# A nanobody against an SCP2 sterol-binding domain

A single phenylalanine is the only aromatic residue in the site we are looking at. It sits on a short helix, in a largely hydrophobic patch that also offers several methionines and a pair of acidic side chains. The target is an SCP2 sterol-binding domain-containing protein from Alphaproteobacteria, possibly just one domain of it, and our binder is a 125-residue nanobody.

Target sequence: MPVDQLTDQVRQRVTYAGAFGGRIKLDLNGEGTILLDGASAPPQVSNDDADSDATVKMSMDTLRGLLDGTQDPTLAFMTGKIKVDGSMGYAMKLASLLEE

Starting nanobody: QVQLVESGGGVVQPGRSLRLSCAASGSISSFDIIGWYRQAPGKQRELVASIVIRRDLTNYADSVKGRFTISRDNSKNTMYLQMNSLKPEDTAVYYCYALRAKYPFAPPEEREEYWGQGTQVTVSS

Predicted complex (target, then binder):
Amino acid sequence: MPVDQLTDQVRQRVTYAGAFGGRIKLDLNGEGTILLDGASAPPQVSNDDADSDATVKMSMDTLRGLLDGTQDPTLAFMTGKIKVDGSMGYAMKLASLLEE
Amino acid sequence: QVQLVESGGGVVQPGRSLRLSCAASGSISSFDIIGWYRQAPGKQRELVASIVIRRDLTNYADSVKGRFTISRDNSKNTMYLQMNSLKPEDTAVYYCYALRAKYPFAPPEEREEYWGQGTQVTVSS
């Protein structure tokens, strides 16, 4: 599955989101990155591998499940399908953005 | 304050079935996640089966997929674990579990977790 399609879906989810003041990076288990830059509204979404306030690691299948509602984010975190490096607060913001 | 009470544990031979029940003193549908953990001697407690209430999504540990089935009856505020084709490695104390999380990815201190007292399941030939 191409990272570009997942990136577009994430961009659509944040189209109406407000600025959140930091950067959140999705690391797709080495197959690509998606960066959400919350300095502006809507947050800017790219594939840049830049520094971030939180890096959230998961498989592409896990991200797809979060986007289509078949994977609960709390359960995924509890069972190790999602790993967080950095700010848990920004990681939690990511989860709320993906469920909108 | 919700209390969870398990029943149905016991000693059975390999290949047999058991059904565990967990009665809640309050509304089971008020939780975000309900489920069953188990803890074998010398091992860490592991999540065996769960239901994400809002979406009615079930999840299973790989070691029990196809053999165990979690279910619930909201009218009785009870959840169940049907355990088929039991193996010696299923021997453990089984705990029913319920969770309210304030938000996604909530750390342990931001979760309301409820545990039953545990019921022993022993699978021995």
């Amino acid at each position: 599955m191409p990272v570009d399609q997942l990136t577009d879906q994430v961009r659509q989810r944040v189209t109406y989101a407000g600025a959140f003041g930091g950067r959140i990076k999705l690391d797709l288990n080495g197959e690509g990155t998606i960066l959400l830059d919350g300095a502006s509204a809507p947050p800017q979404v790219s594939n840049d591998d830049a520094d971030s306030d939180a890096t959230v690691k998961m498989s592409m299948d896990t991200l797809r499940g979060l986007l289509d509602g078949t994977q609960d984010p709390t359960l995924a975190f509890m069972t190790g399908k999602i790993k967080v490096d950095g700010s848990m607060g920004y990681a939690m913001k990511l989860a709320s953005l993906l469920e909108e | 304050q919700v209390q969870l009470v398990e029943s149905g544990g016991g000693v059975v031979q390999p290949g047999r079935s058991l059904r565990l029940s967990c009665a809640a003193s309050g509304s089971i549908s008020s939780f975000d996640i309900i489920g069953w953990y188990r803890q074998a001697p010398g091992k860490q407690r592991e999540l065996v089966a769960s239901i994400v209430i809002r979406r009615d999504l079930t999840n299973y540990a790989d070691s029990v997929k196809g053999r165990f089935t979690i279910s619930r009856d909201n009218s009785k505020n009870t959840m169940y674990l049907q355990m088929n084709s039991l193996k010696p490695e299923d021997t453990a104390v089984y705990y029913c579990y319920a969770l309210r999380a304030k938000y996604p990815f909530a750390p342990p201190e931001e979760r309301e977790e409820y545990w039953g007292q545990g019921t022993q399941v022993t699978v021995s030939s």

All the structures and binding effects here are model predictions, so experiments might tell a different story. Numbering is sequential along each chain, with no antibody scheme, and mutations are always in the binder.

At the start, the binder's CDR1 touches target Thr74 and Leu75, while CDR2 runs along the target loop from Gly69 to Asp72. CDR3 reaches the helices and sets its Phe105 against that target phenylalanine, Phe77. Each mutant is made from the best design so far.

## The acidic edge and the hydrophobic pocket

We begin with arginine 55 to lysine and alanine 101 to valine. In CDR2, Arg55 rests on target Gly69, and in CDR3, Ala101 grazes target Thr74. Benchmarked against the starting design, this mutant ranks higher for predicted binding, and we keep both mutations.

Lys55 forms salt bridges with target Asp72 and Glu99, while Val101 still only grazes Thr74. The binder also gains a backbone hydrogen bond from Pro104 to Thr74, and its Arg111 settles on target Met78. Charge pairing is the likeliest benefit, though the two mutations are not separated.

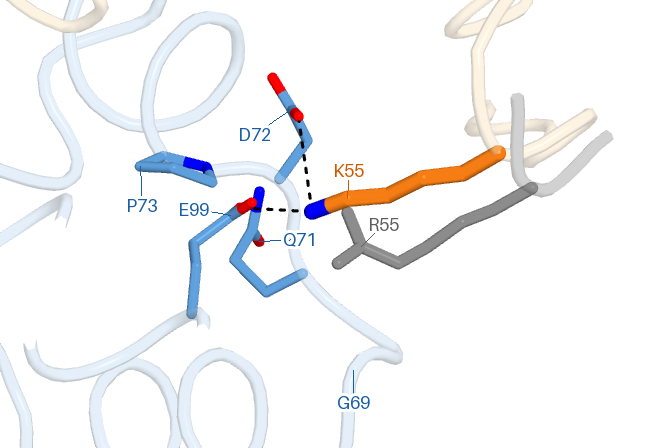
Arginine 55 to lysine near target Gly69, Asp72 and Glu99, with the old side chain gray, the new one orange and target residues blue. Dashes in these pictures mark polar contacts in a single prediction; the text goes by what most predictions agree on, which may be fewer bonds.

Next come lysine 55 to arginine, proline 104 to lysine, phenylalanine 105 to tyrosine and arginine 111 to tyrosine. Lys55 holds the target's acids, and Arg111 touches its Met78. Pro104 lies on target Pro73 and Ala95, and Phe105 fills a pocket lined by those residues and Phe77, Ile82, Val84, Met88 and Ala91. With these mutations, the binder is predicted to grip the target far worse.

No reliable pose emerges. Burying a tyrosine hydroxyl in an oily pocket could be costly, but any of the changes might contribute.

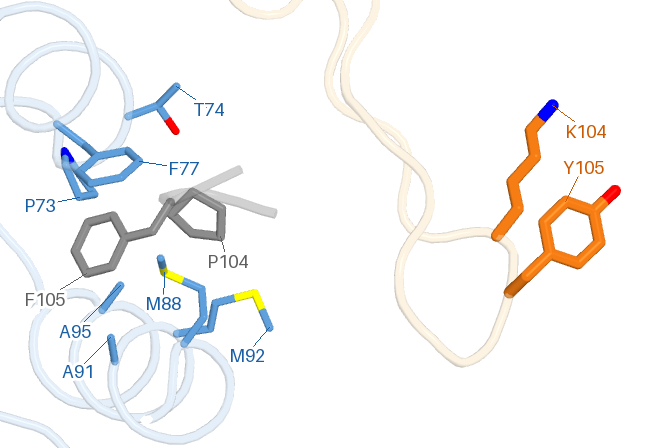
Phenylalanine 105 to tyrosine and proline 104 to lysine, overlaid on the earlier design's pose near target Pro73, Phe77 and Ala95.

Now take leucine 57 to phenylalanine in CDR2 and leucine 99 to isoleucine in CDR3. These leucines lie against target Thr70 and Met78, respectively. Relative to the best design so far, the pair is likely to be very detrimental to binding.

Both replacements keep those partners. Elsewhere, binder Tyr97 leaves Met78, Phe105 loses target Val84, and the backbone hydrogen bond to Thr74 disappears. The altered shapes may nudge the whole binder out of position.

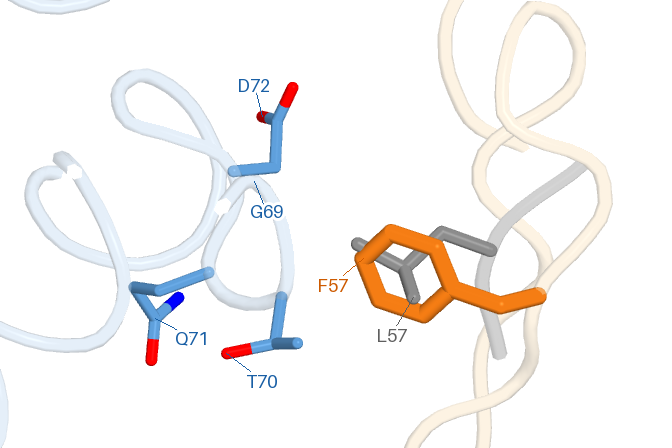
Leucine 57 to phenylalanine beside the target loop from Gly69 to Asp72.

Within CDR3 we try valine 101 to histidine and proline 104 to tyrosine. Val101 brushes target Thr74, while Pro104 covers target Pro73 and Ala95 and bonds to Thr74 through its backbone. If we apply these mutations, binding is expected to go down.

His101 hydrogen-bonds to Thr74, and Tyr104 to target Glu99. But the backbone bond goes, binder Lys55 loses Glu99, and Arg111 loses target Met78. The tyrosine may be competing with the lysine for the same acid, a reminder that new hydrogen bonds can cost existing ones.

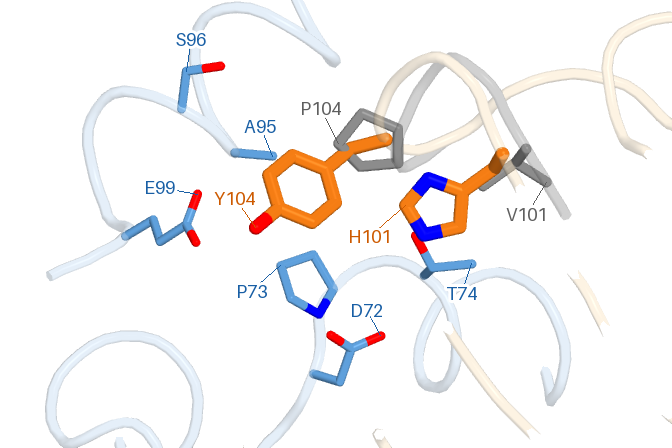
Proline 104 to tyrosine and valine 101 to histidine, with target Pro73, Thr74, Ala95 and Glu99.

## Around the target's Leu75, Met78 and Met92

Consider asparagine 59 to methionine in CDR2 and arginine 111 to tryptophan in CDR3. Asn59 touches target Leu75, and Arg111 touches target Met78. Set against the best design so far, this mutant ranks higher for modelled binding, so both mutations go forward.

Met59 stays on Leu75, which binder Val52 now reaches too, and Trp111 covers target Phe77 as well as Met78. Nonpolar side chains plausibly suit these greasy partners, enough to offset binder Pro104 losing target Pro73 and its bond to Thr74.

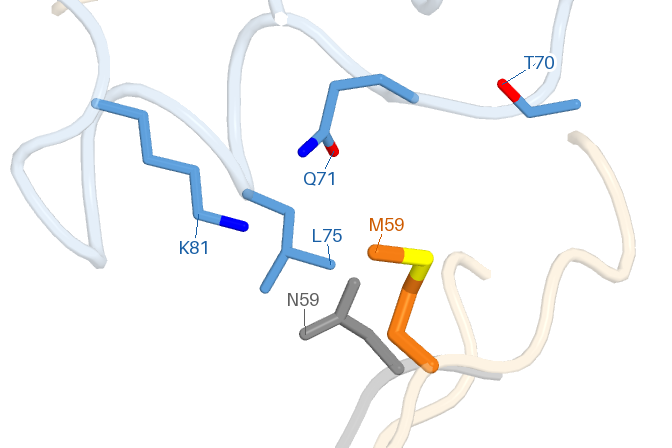
Asparagine 59 to methionine near target Thr70, Gln71 and Leu75.

Our next mutant pairs leucine 57 to methionine with tyrosine 103 to aspartate. Leu57 lies on target Thr70 and Gln71, and Tyr103, in CDR3, on target Met92. With this pair, the predicted grip is far weaker.

The model cannot place the binder with confidence. A charge beside a methionine may be unwelcome, and a flexible side chain at 57 may support the target loop less well.

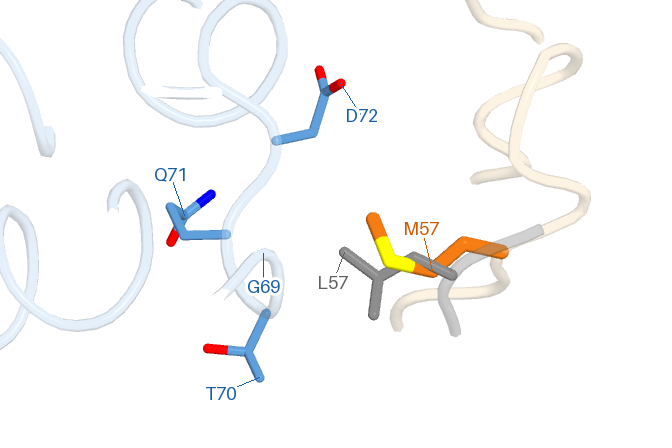
Leucine 57 to methionine alongside target Thr70 and Gln71.

Then we have serine 50 to threonine and tyrosine 103 to threonine. Ser50, in CDR2, only skims target Leu75, and Tyr103 rests on target Met92. These mutations are likely to be strongly detrimental to binding, relative to the best design so far.

The threonines keep the same partners, and the only contact lost is between binder Val52 and Leu75. The contacts do not explain so large a drop.

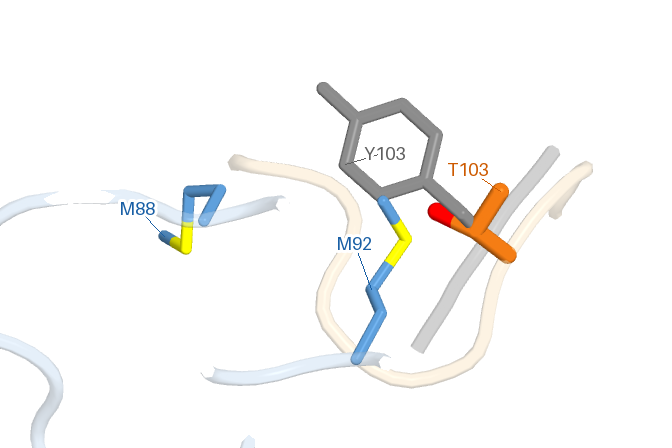
Tyrosine 103 to threonine near target Met88 and Met92.

## The central helix and its neighbours

Here we make isoleucine 33 to asparagine and phenylalanine 105 to tryptophan. Ile33, in CDR1, sits on target Thr74 and Leu75, and Phe105 occupies the pocket. If these go in, computed binding falls sharply.

There is no dependable pose to inspect. Asparagine puts a polar group on a hydrophobic contact, and tryptophan asks more room of the pocket, so either could be responsible.

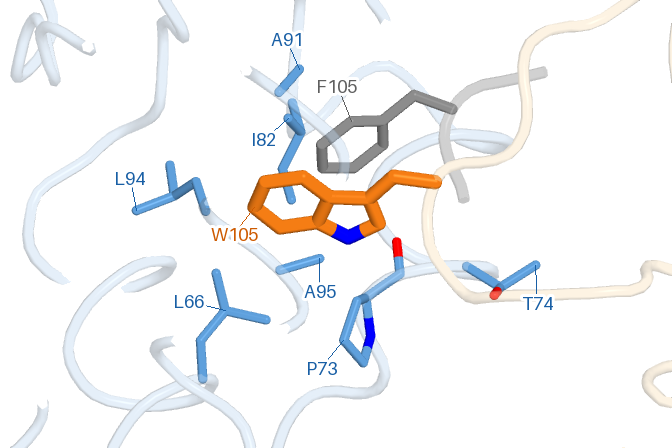
Phenylalanine 105 to tryptophan among target Pro73, Ile82, Ala91, Leu94 and Ala95.

We turn to arginine 54 to tyrosine in CDR2 and alanine 106 to aspartate in CDR3. Arg54 forms a salt bridge with target Glu99, and Ala106 lightly touches target Phe77. Compared with the best design so far, this mutant ranks far lower for predicted binding.

Its placement is uncertain. Removing a positive charge near an acid and adding a negative one beside an aromatic ring are both plausible costs.

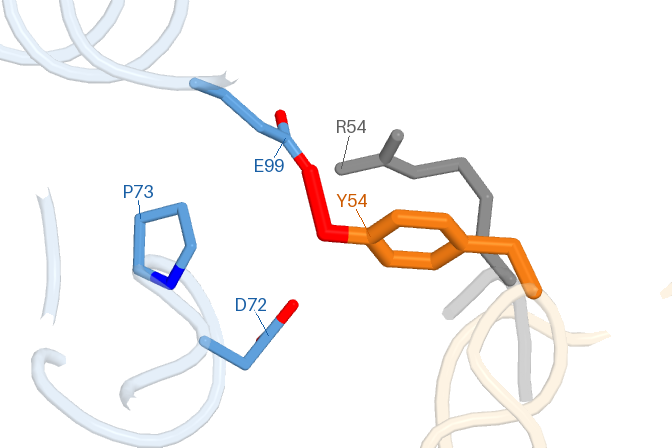
Arginine 54 to tyrosine near target Asp72, Pro73 and Glu99.

The following mutant combines isoleucine 33 to tyrosine, serine 50 to tyrosine, tyrosine 103 to phenylalanine and phenylalanine 105 to tyrosine. Ile33 and Ser50 border target Leu75, Tyr103 meets target Met92, and Phe105 is in the pocket. With this set, the binder is expected to hold the target far less well.

No convincing complex forms in the model. The rings may crowd Leu75, and the pocket again faces a hydroxyl.

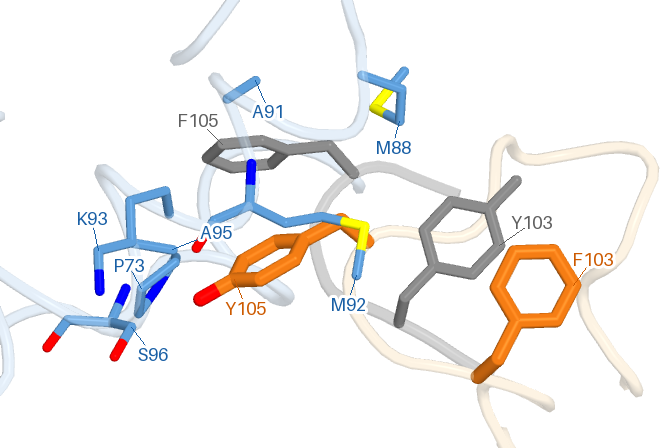
Phenylalanine 105 to tyrosine and tyrosine 103 to phenylalanine, superimposed on the earlier design's pose near target Pro73, Met92 and Ala95.

In CDR2 we try valine 52 to lysine and methionine 59 to threonine. Val52 lies against target Asp72 and Leu75, and Met59 shares Leu75. The pair is likely to do serious harm to binding.

The model settles on no clear pose. Although lysine might seem a match for Asp72, both mutations probably strip nonpolar cover from Leu75.

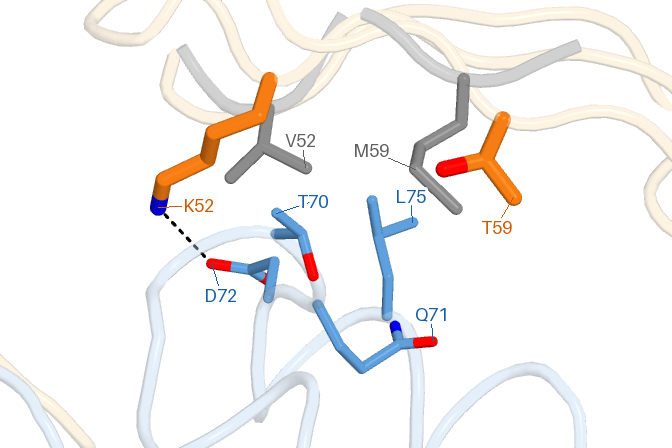
Valine 52 to lysine and methionine 59 to threonine, with target Asp72 and Leu75.

Now we pair arginine 54 to serine with phenylalanine 105 to tryptophan. Arg54 bridges to target Glu99, and Phe105 fills the pocket. If we make these mutations, predicted binding drops steeply.

Trp105 enters the pocket, reaching target Val56 and Leu94 and hydrogen-bonding to the backbone of target Pro73. However, Ser54 has no lasting partner, and binder Val52 and Leu57 lose target Leu75, Thr70 and Gln71. The larger ring, the missing salt bridge or both may be loosening CDR2.

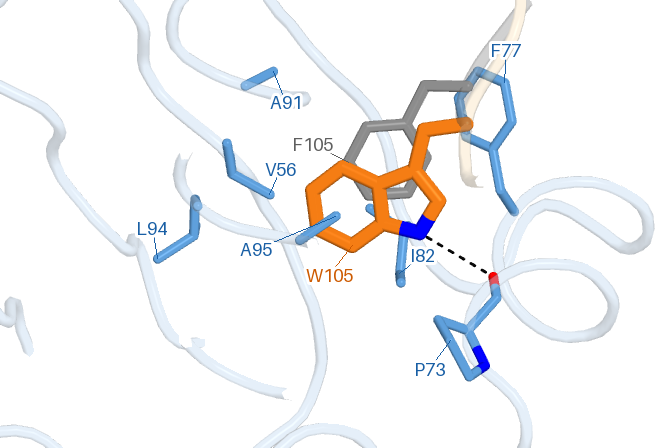
Phenylalanine 105 to tryptophan with target Val56, Pro73, Phe77 and Leu94.

Next are serine 50 to asparagine and leucine 99 to phenylalanine. Ser50 skims target Leu75, and Leu99 now only brushes target Thr74 and Met78. Benchmarked against the best design so far, this mutant ranks much lower for computed binding.

Without a trustworthy pose we can only guess, but both side chains grow, and a light contact need not mean spare room.

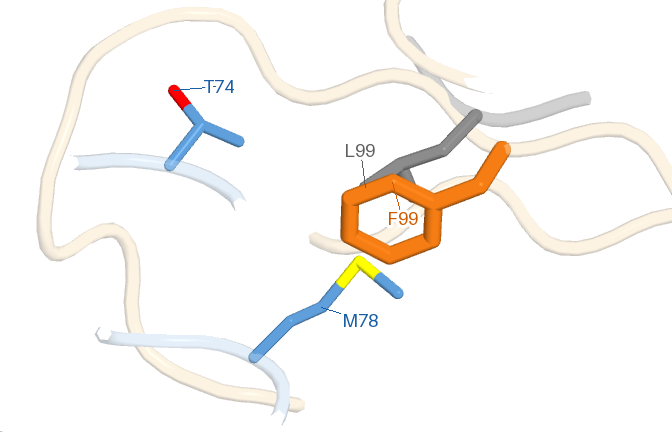
Leucine 99 to phenylalanine beside target Thr74 and Met78.

## The pocket rim and the flanking loop

This mutant carries aspartate 32 to serine, leucine 99 to valine, proline 104 to methionine and tryptophan 111 to arginine. Asp32, in CDR1, has no stable partner. Leu99 brushes target Thr74 and Met78, Pro104 rests on target Ala95, and Trp111 covers target Phe77 and Met78. With these mutations, the binder is predicted to grip better, and we keep them all.

Met104 spreads across target Pro73, Met92 and Ala95, and the backbone hydrogen bond to Thr74 returns. Val99 sits against Met78, Arg111 keeps Met78, and binder Phe105 gains Met92, while Ser32 has no lasting contact. A flexible, nonpolar methionine seems well suited to the rim, though the credit belongs to the set.

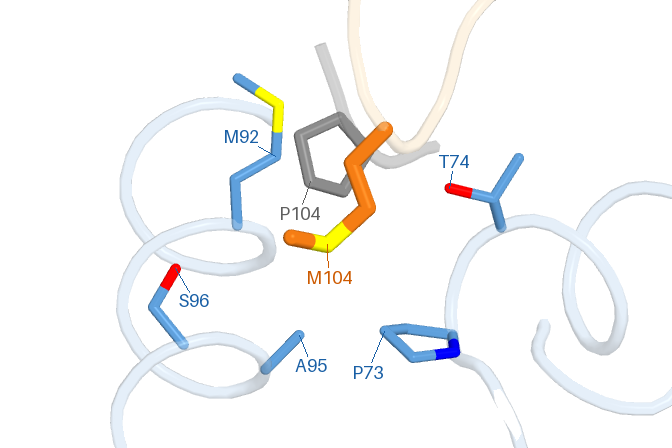
Proline 104 to methionine with target Pro73, Thr74, Met92 and Ala95.

From there we try lysine 55 to arginine, leucine 57 to isoleucine, methionine 59 to asparagine and methionine 104 to proline. Lys55 holds the target's acids, Leu57 and Met59 cover its Thr70 and Gln71, Met59 also meets its Leu75, and Met104 spans the rim. Relative to the best design so far, this set is likely to be highly detrimental to binding.

Arg55 trades the salt bridges for a hydrogen bond to the backbone of target Gly69. Ile57 hardly reaches the loop, Asn59 keeps only Leu75, and Pro104 loses target Met92 and the bond to Thr74. These losses presumably outweigh binder Val101 moving closer to Thr74.

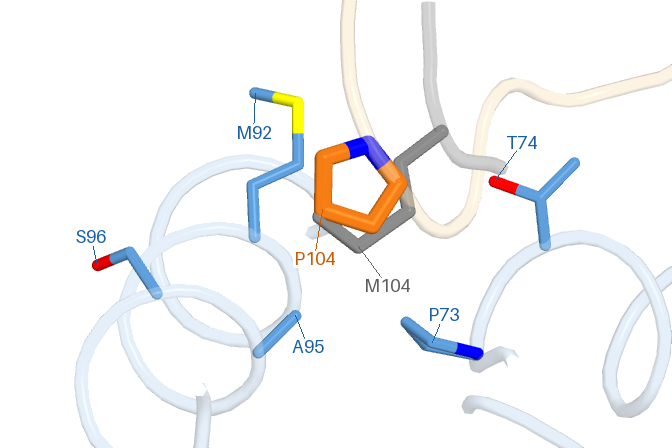
Methionine 104 to proline near target Pro73, Thr74, Met92 and Ala95.

Take leucine 57 to threonine with methionine 104 to serine. Leu57 lies on target Thr70 and Gln71, and Met104 on target Pro73, Met92 and Ala95. If both are applied, binding is expected to go down a long way.

Thr57 makes no lasting contact, Ser104 offers just a hydrogen bond to target Thr74, and binder Ile33 loses target Met78. Short polar side chains apparently cannot replace the packing.

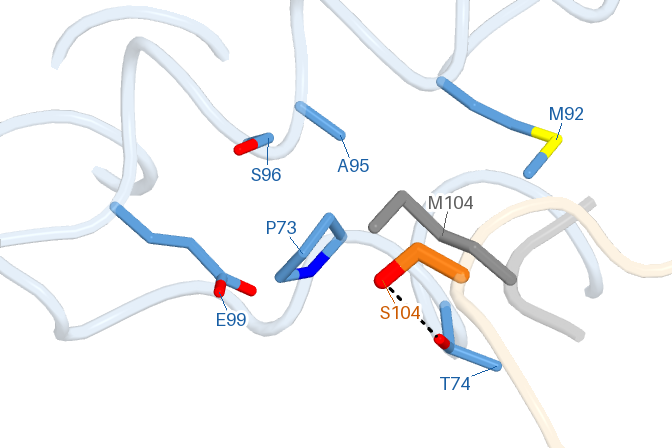
Methionine 104 to serine with target Pro73, Thr74, Met92 and Ala95.

Now consider isoleucine 33 to leucine and tyrosine 103 to valine. Ile33 touches target Thr74, Leu75 and Met78, while Tyr103 now only grazes target Met92. This mutant ranks about level with the best design so far for predicted binding, and we do not adopt it.

Leu33 keeps only Leu75, Val103 still grazes Met92, and binder Arg54 gains a salt bridge to target Asp72. Gains and losses may cancel, and position 103 does not seem to need a ring here.

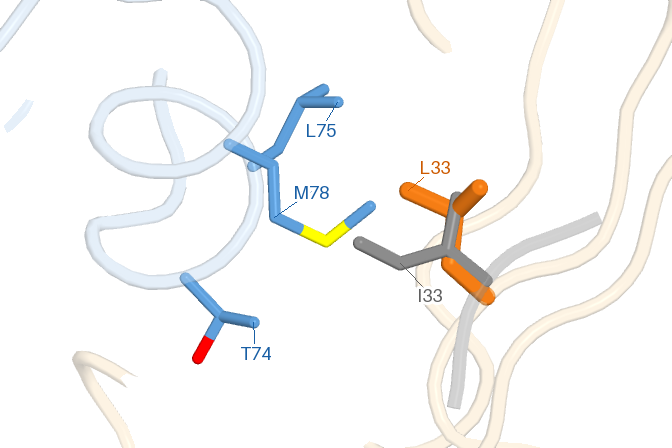
Isoleucine 33 to leucine beside target Thr74, Leu75 and Met78.

We also try leucine 57 to phenylalanine with phenylalanine 105 to valine. Leu57 covers target Thr70 and Gln71, and Phe105 sits in the pocket. With this pair, the modelled grip is far worse.

No confident placement results. Valine probably leaves much of the pocket empty, and phenylalanine at 57 has already appeared in one poorly ranked mutant.

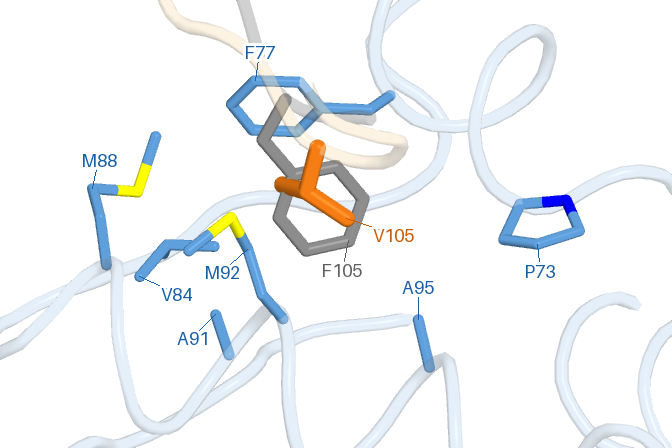
Phenylalanine 105 to valine among target Pro73, Phe77, Val84, Met88 and Met92.

## The interface as a whole

The best design overall is the mutant that introduces Met104. It differs from the start by Ser32, Lys55, Met59, Val99, Val101 and Met104, with position 111 back to arginine. Its predicted binding is far better than the starting design's, and the modelled interface is moderately confident.

Final nanobody: QVQLVESGGGVVQPGRSLRLSCAASGSISSFSIIGWYRQAPGKQRELVASIVIRKDLTMYADSVKGRFTISRDNSKNTMYLQMNSLKPEDTAVYYCYAVRVKYMFAPPEEREEYWGQGTQVTVSS

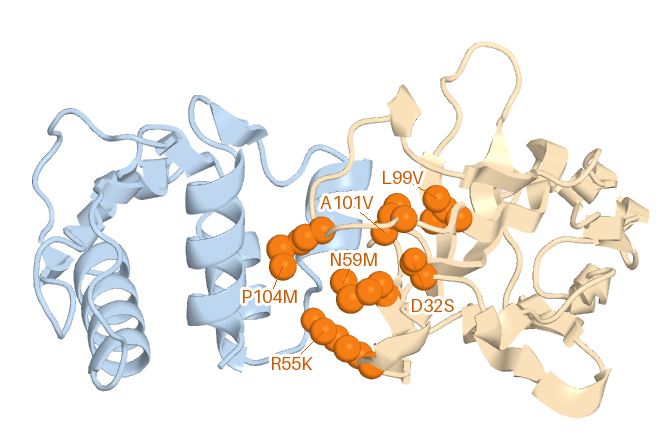
The final complex, with the target pale blue, the binder pale orange and the side chains that differ from the start as orange spheres.

So what does this target want? The predictions favor phenylalanine at binder position 105, in the pocket beside target Phe77, and methionine at 104 across the rim. They favor arginine at 54 and lysine at 55, facing target Glu99 and Asp72. They also favor aliphatic side chains at 33, 52 and 59 around target Leu75, and leucine at 57 on target Thr70 and Gln71. Target Met78 is covered by the binder's Tyr97, a compact valine at 99 and Arg111, a position where tryptophan also serves.

The predictions argue against resizing Phe105 or adding a hydroxyl to it, replacing Leu57, enlarging Ser50, removing the charge at 54, and putting acids or short polar side chains on the hydrophobic contacts. Since every mutant carries several mutations, each of these preferences is an inference from combinations.